Q: The target is RsfB, an anti-sigma-F factor antagonist from Mycobacterium tuberculosis, and the binder is a nanobody.

Target: MSAPDSITVTVADHNGVAVLSIGGEIDLITAAALEEAIGEVVADNPTALVIDLSAVEFLGSVGLKILAATSEKIGQSVKFGVVARGSVTRRPIHLMGLDKTFRLFSTLHDALTGVRGGRIDR

Starting design: QLQLVESGGGLVQAGGSMRLSCAASGFNSDYGMGWHRQAPGKQRELVAKILGENTDYDDSVKGRFTISRDNTKNTVYLQMNSLKVEDTAVYYCAAELFGPFITLQYWGQGTQVTVSS

Structure prediction before any mutation:
């Protein structure tokens, strides 16, 4: 039986910052499609990437792996931030220690400010 | 590379006409294309959409606006006639692809349309 298990991924450009806003459930069924969408965005060589999880209703372990892999693949020349709050997204990220791997923000506005204003080479 | 770049916005007098263009690099004909707008203090709203031969319009623009698509140029147009002050907004080009597990949406940066009385 095919369950209606899908995500919405919205891609927008904010002056060179690619914003990828996800709604729905990130699980084994949706993971491959999400990973492909992220890959295409990264291939466009954005100045920075923000993944906004504010509308995510479930973040499975595969989603956490995708976030970690994304951080690893984009390297240090591209700023990477994740928007997450509450128990569905932010708590699992903290429990897995991924807040030490990439920057976490509570709102898209803070993420855009953080990835544009901050410099990594000091 | 998937990219949406709007152009053609600006200042126009009420009753006038304007044509917006959206260069939709990398978007094949499987993507539905559309125009949305956001007036100050309001939520972004659908204006017009096109997929294949099918078009749909918001009631507020029906009969005045026409969406069209040239697949050979990967370009989407919005012809706006009989413009009103209430049409003032930032206009965004959008592309959508519906898959079995994902709906992809892409947005441009927008172009300002200002209709003066």
């Amino acid at each position: 039986m095919s369950a209606p298990d899908s995500i919405t991924v919205t891609v927008a450009d904010h002056n060179g910052v690619a914003v990828l806003s996800i709604g729905g459930e990130i699980d084994l069924i949706t993971a491959a499609a999400l990973e492909e969408a992220i890959g295409e965005v990264v291939a466009d060589n954005p100045t920075a990437l923000v993944i906004d999880l504010s509308a995510v209703e479930f973040l499975g372990s595969v989603g956490l792996k995708i976030l970690a892999a994304t951080s690893e693949k984009i390297g240090q020349s591209v700023k990477f931030g994740v928007v997450a709050r509450g128990s569905v997204t932010r708590r699992p990220i903290h429990l897995m220690g991924l807040d030490k791997t990439f920057r976490l923000f509570s709102t898209l506005h803070d993420a855009l400010t953080g990835v544009r204003g901050g410099r990594i080479d000091r | 590379q998937l990219q949406l770049v709007e152009s053609g916005g600006g200042l126009v007098q009420a009753g006038g006409s304007m044509r917006l263009s959206c260069a939709a690099s990398g978007f094949n004909s499987d993507y539905g294309m559309g125009w949305h707008r956001q007036a100050p203090g309001k939520q972004r709203e659908l204006v017009a959409k096109i997929l294949g031969e099918n078009t749909d319009y918001d009631d507020s623009v029906k009969g005045r606006f026409t969406i069209s698509r040239d697949n050979t140029k990967n370009t989407v147009y919005l012809q706006m006639n009989s413009l009103k002050v209430e049409d003032t907004a930032v206009y965004y080009c959008a592309a959508e692809l519906f898959g079995p597990f994902i709906t992809l949406q892409y947005w441009g940066q927008g172009t300002q349309v200002t209709v003066s009385s």

How does this design sit?

A: Every pose and outcome here comes from structure prediction; none is measured. Numbering runs sequentially along each chain, not by an antibody scheme. The binder's CDR3 lies along a target strand: F101, T103, Q105 and framework residue W107 make backbone hydrogen bonds with target I7, V9 and V11. Binder I102 nestles against target I7, V9 and A33, while L104 meets target V9 and Y106 meets target V11. This design is our template until a mutant improves on it.

Q: What do Q105->V and Y106->I in CDR3 do?

A: They are predicted to be tolerated, without improvement, so the template stays. V105 keeps the backbone bonds but loses a hydrogen bond to target T10, and I106 still touches target V11. The T10 bond seems dispensable.

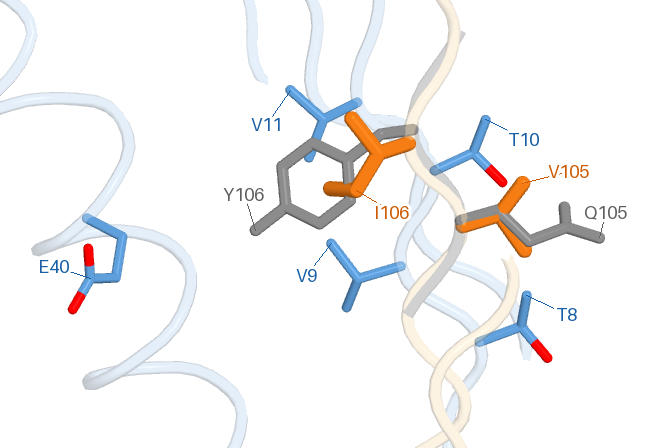
Q105->V and Y106->I near target V9, T10 and V11, with old side chains gray, new ones orange and target residues blue. Each close-up shows one of several predicted models, with close polar atoms joined by dashes; the text goes by what most predictions agree on, which may be fewer bonds.

Q: And I102->V with Q105->L?

A: This mutant is predicted to be very damaging. It shortens a hydrophobic side chain and replaces the partner of target T10. No reliable pose emerges, and neither swap can be blamed alone.

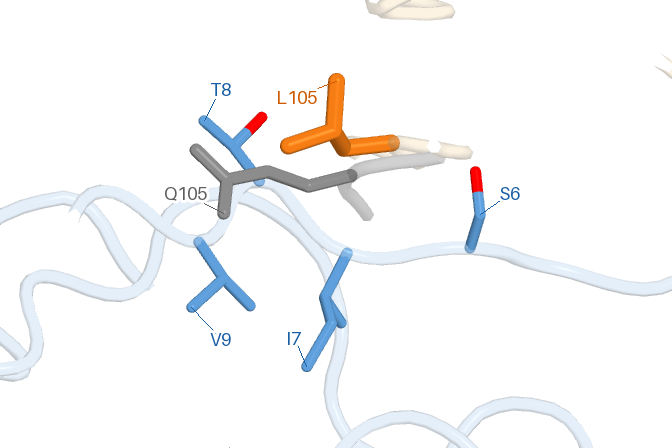
Q105->L near target S6 to V9, with the old binder laid onto the new pose.

Q: What about Q105->L with Y106->M?

A: The pair is predicted to be severely damaging. The old residues rest on target T10 and V11, whereas the mutant cannot be placed with confidence. Leucine at 105 is suspect again, but is not isolated.

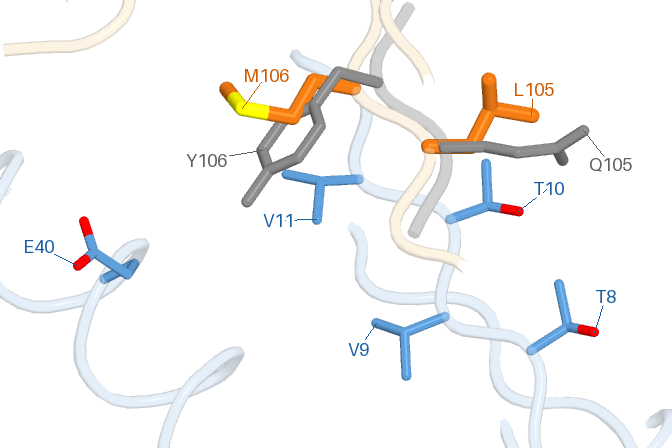
Q105->L and Y106->M near target V9, T10 and V11.

Q: What happens with L104->W in CDR3?

A: Tryptophan is predicted to be highly damaging. Leucine rests against target V9, but the mutant has no convincing pose. The much larger ring may not fit beside the target strand.

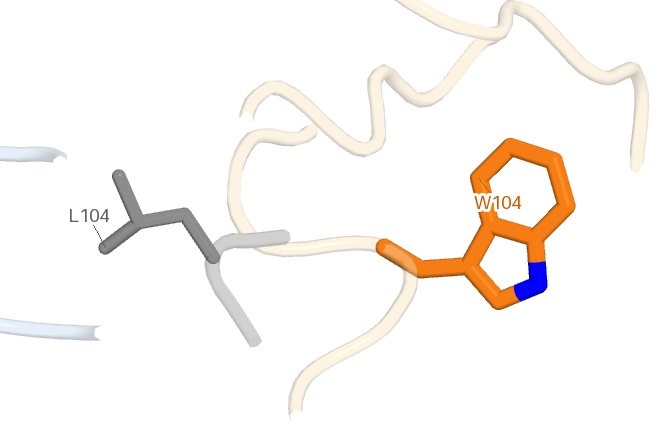
L104->W, with the old binder laid onto the new pose.

Q: How does L97->R in CDR3 fare?

A: It is predicted to be advantageous and enters the template. Leucine has no consistent contact, while arginine grazes E40 on a target helix. Binder L2 now touches that glutamate and Y106 hydrogen-bonds to it. Positive charge plausibly suits this acidic spot.

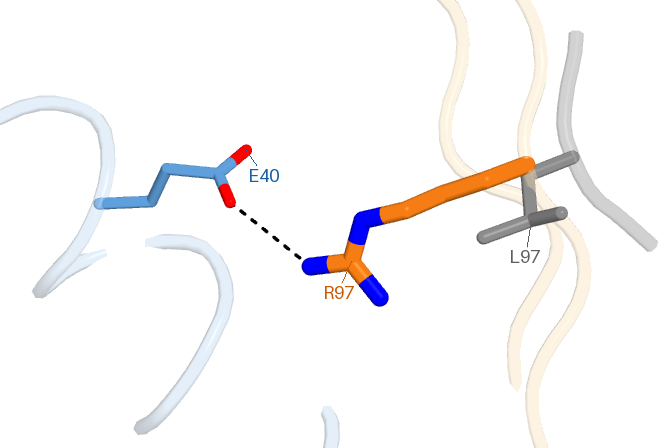
L97->R near target E40.

Q: And L104->V with Q105->R?

A: Together they are predicted to be advantageous, and both carry forward. Leucine lies against target V9 and A37; the smaller valine only brushes those and E40. R105 keeps the backbone bonds but leaves target T10, and binder Y106 settles against target E40. Valine may make room for this, though neither swap earns sole credit.

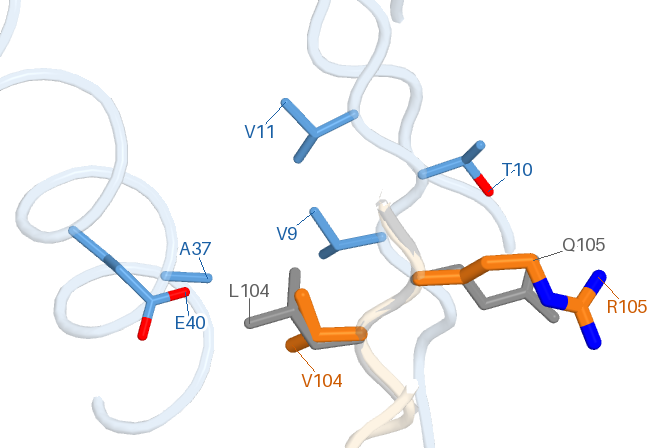
L104->V and Q105->R near target V9, T10, A37 and E40.

Q: What follows from R97->K with Y106->M?

A: They are predicted to be strongly damaging. In this template R97 forms a salt bridge with target E40, which lysine preserves. Methionine keeps target V11 but loses tyrosine's contacts with E40. Binder L2 and Y31 also release that glutamate, and W107 loses its backbone bond. This suggests the tyrosine matters, without proving it.

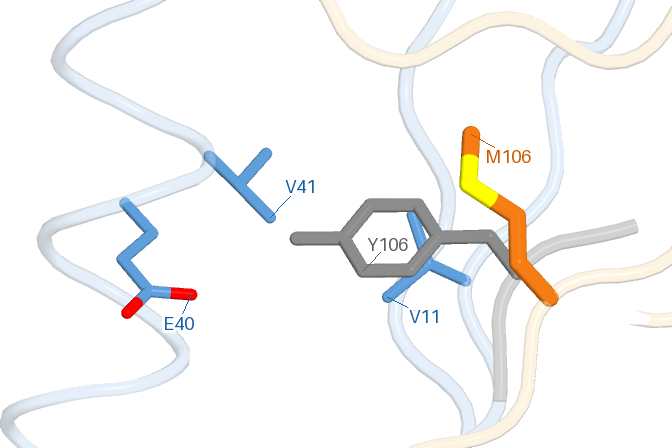
Y106->M near target V11, E40 and V41.

Q: And Y106->D alone?

A: That is predicted to be very damaging, leaving no dependable pose. Aspartate removes the ring that meets target V11 and E40, and its negative charge probably repels the glutamate.

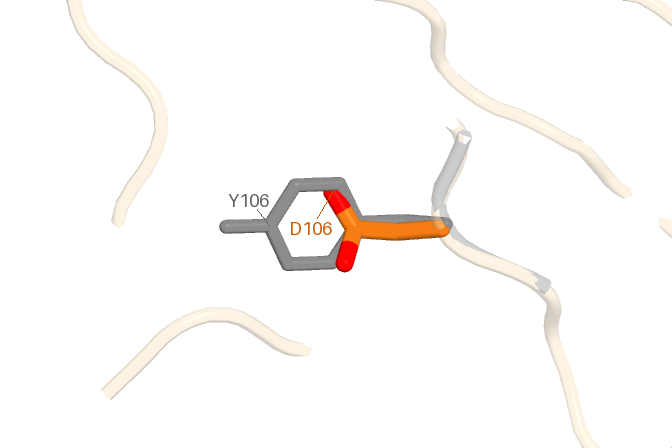
Y106->D, with the old binder laid onto the new pose.

Q: What about F101->Q with R105->Q?

A: The combination is predicted to be highly damaging. Q101 retains phenylalanine's contacts with target I7, I29 and T30, and Q105 regains target T10. Packing is lost between binder Q1 and target D44, and between Y106 and target E40, but these changes hardly explain so large a drop.

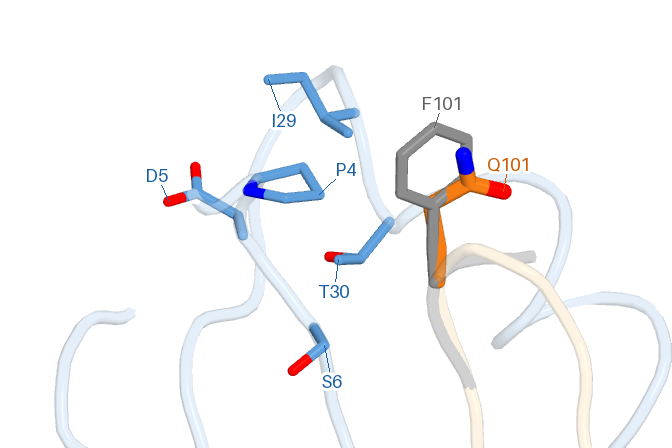
F101->Q near target I29 and T30.

Q: What does reverting with R97->L do?

A: Reversion is predicted to be severely damaging. Leucine cannot form the salt bridge to target E40 and finds no steady partner. Binder L2 and Y31 lose that glutamate too, so arginine may organize the contacts around it.

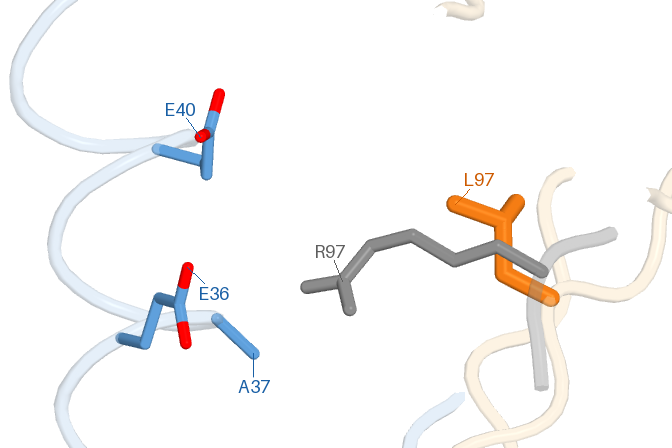
R97->L near target E36, A37 and E40.

Q: And V104->F?

A: Phenylalanine here is predicted to be very damaging. It presses on target A37 and E40, which valine only skims, and binder R97 gains a salt bridge to target E36. However, binder L2 loses target E40 and D44. The bulky ring may disturb its neighbors.

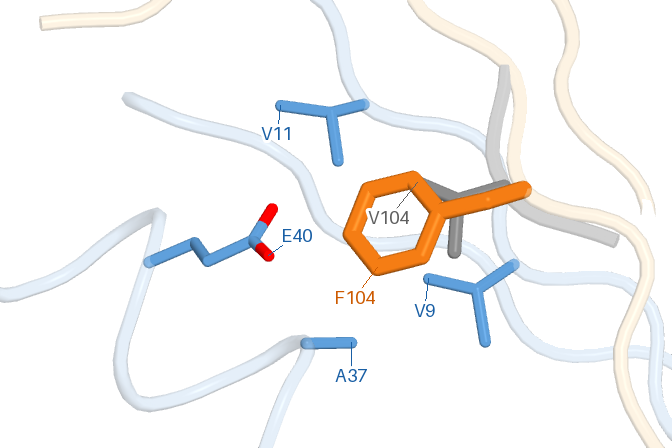
V104->F near target V9, A37 and E40.

Q: How about R97->F?

A: This swap is predicted to be strongly damaging. The salt bridge to target E40 disappears, the ring makes no lasting contact, and binder L2 loses its hold. Size apparently cannot replace charge.

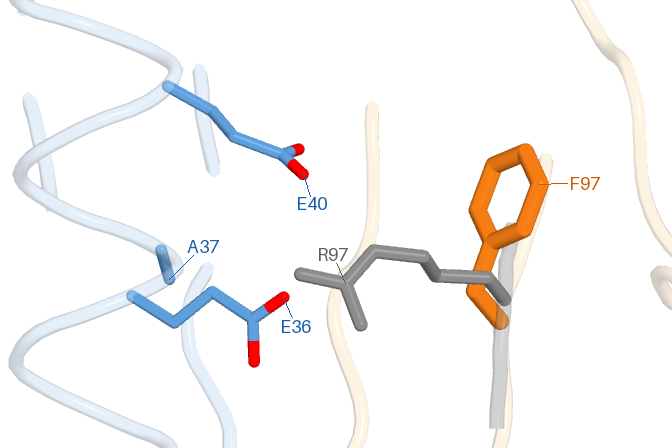
R97->F near target E36, A37 and E40.

Q: What of Y31->E in CDR1, with Y106->A?

A: The mutant is predicted to be highly damaging, and its placement is uncertain. Both tyrosines hydrogen-bond to target E40 in the template. Removing them while adding a negative charge probably undermines that patch, though the effects cannot be separated.

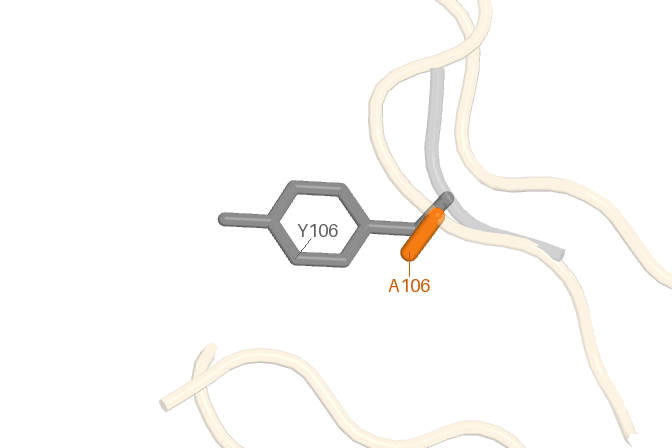
Y106->A, with the old binder laid onto the new pose.

Q: And I102->K?

A: Lysine is predicted to be severely damaging, and no trustworthy pose remains. Isoleucine sits among target I7, V9 and A33, a nonpolar patch where burying a charge is likely costly.

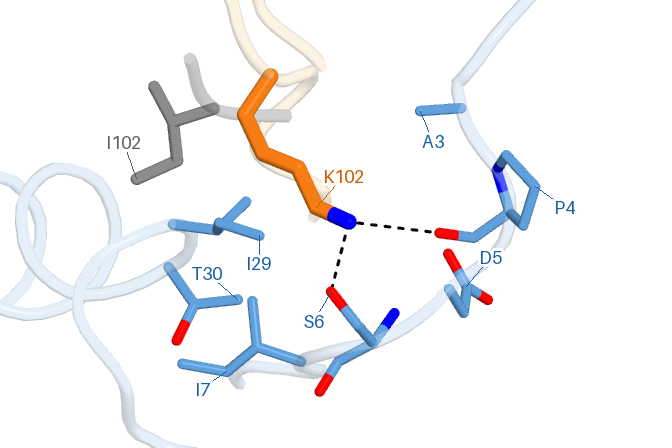
I102->K near target I7, I29 and T30, with the old binder laid onto the new pose.

Q: What about I102->M?

A: It too is predicted to be very damaging. Methionine keeps isoleucine's partners and adds target A37, while binder Q1 loses its packing against target D44. The contacts do not readily explain the drop; isoleucine's stiffer, branched shape may fit better.

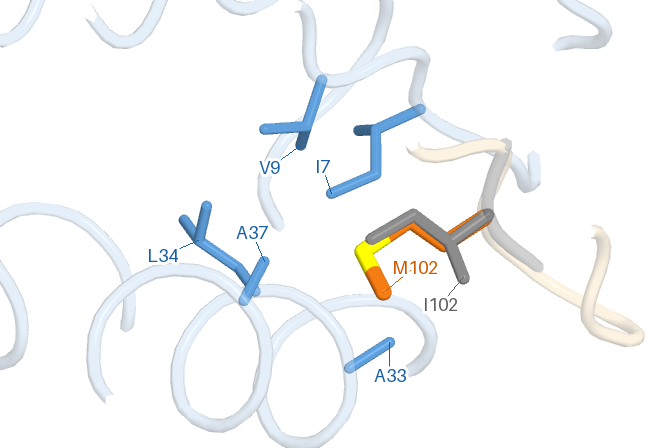
I102->M near target I7, V9, A33 and A37.

Q: How does T103->Y fare?

A: It is predicted to be tolerated, leaving the template unchanged. The bonds to target I7 and V9 survive, presumably because they use the backbone. The ring adds contact with target T8, while binder Y31 and Y106 each give up a contact with target E40.

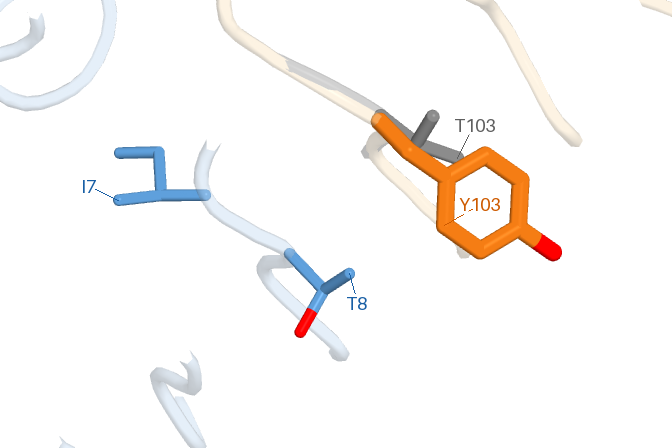
T103->Y near target I7 and T8.

Q: And V104->I?

A: Isoleucine is predicted to be tolerated but no better, so valine stays. It trades light contact with target V9, A37 and E40 for firmer contact with A37, while binder Y106 stops leaning on that glutamate. A little extra aliphatic bulk seems acceptable.

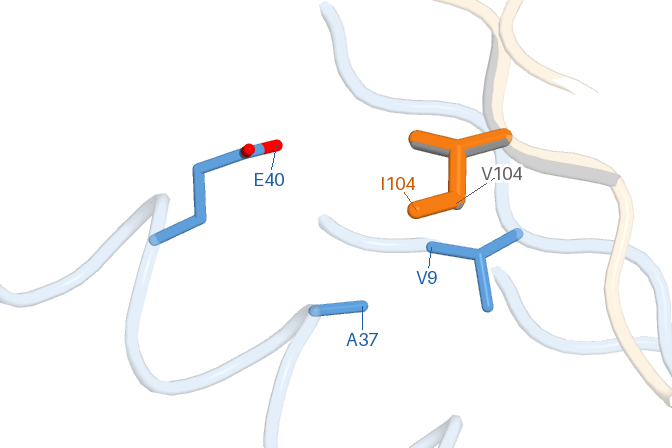
V104->I near target V9, A37 and E40.

Q: What do R97->P and F101->G do?

A: Jointly they are predicted to be strongly damaging, with no credible pose. They remove the charge facing target E40 and the ring against target I29 and T30. Proline restricts a backbone and glycine loosens it, so CDR3 may also change shape.

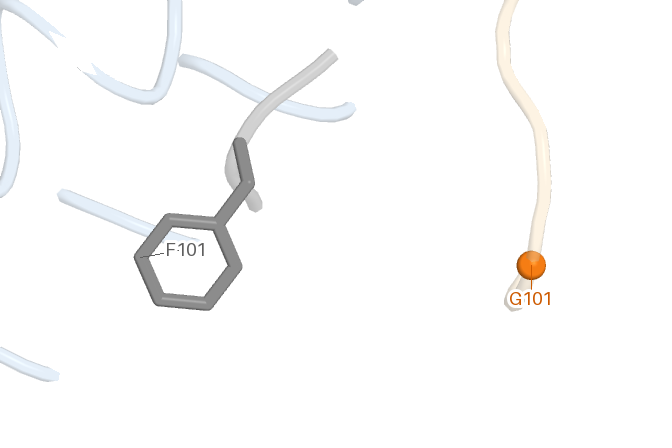
F101->G, with the old binder laid onto the new pose.

Q: And F101->V?

A: This swap is predicted to be slightly advantageous and joins the template. Valine keeps the backbone bond to target I7 and contact with T30, but gives up I29. The ring appears unnecessary, although the contacts leave the small gain unexplained.

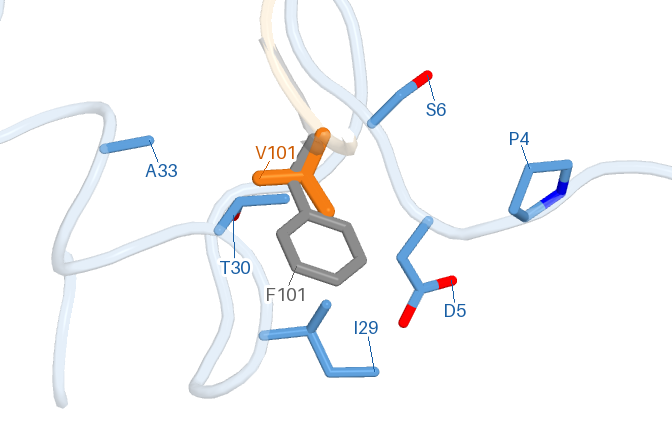
F101->V near target I29, T30 and A33.

Q: Which design comes out best overall?

A: The one carrying L97->R, F101->V, L104->V and Q105->R. It is predicted to be far better than the start, with a confidently modelled interface.

Final design: QLQLVESGGGLVQAGGSMRLSCAASGFNSDYGMGWHRQAPGKQRELVAKILGENTDYDDSVKGRFTISRDNTKNTVYLQMNSLKVEDTAVYYCAAERFGPVITVRYWGQGTQVTVSS

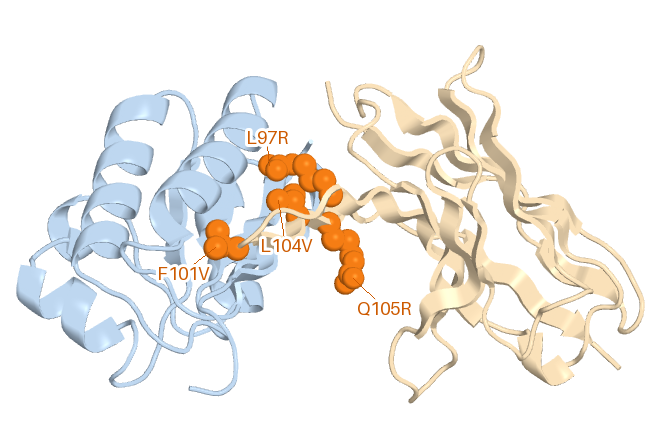
The whole final complex, with the target pale blue, the binder pale orange and side chains that differ from the start as orange spheres.

Q: What does this target want from a binder?

A: The predictions favor a strand whose backbone at 101, 103, 105 and 107 pairs with target I7, V9 and V11. Some side chains there have latitude: valine or phenylalanine at 101, and threonine or tyrosine at 103. Arginine at 105 is favored together with valine at 104. For the nonpolar patch, the preference is isoleucine at 102 and a modest aliphatic residue at 104.

Around target E40, the predictions favor tyrosine at binder 106, supported by L2 and Y31, and arginine at 97, although its salt bridge is not a steady feature of the final model. They disfavor lysine or methionine at 102, aromatic rings at 104, hydrophobic replacements at 97 and aspartate at 106.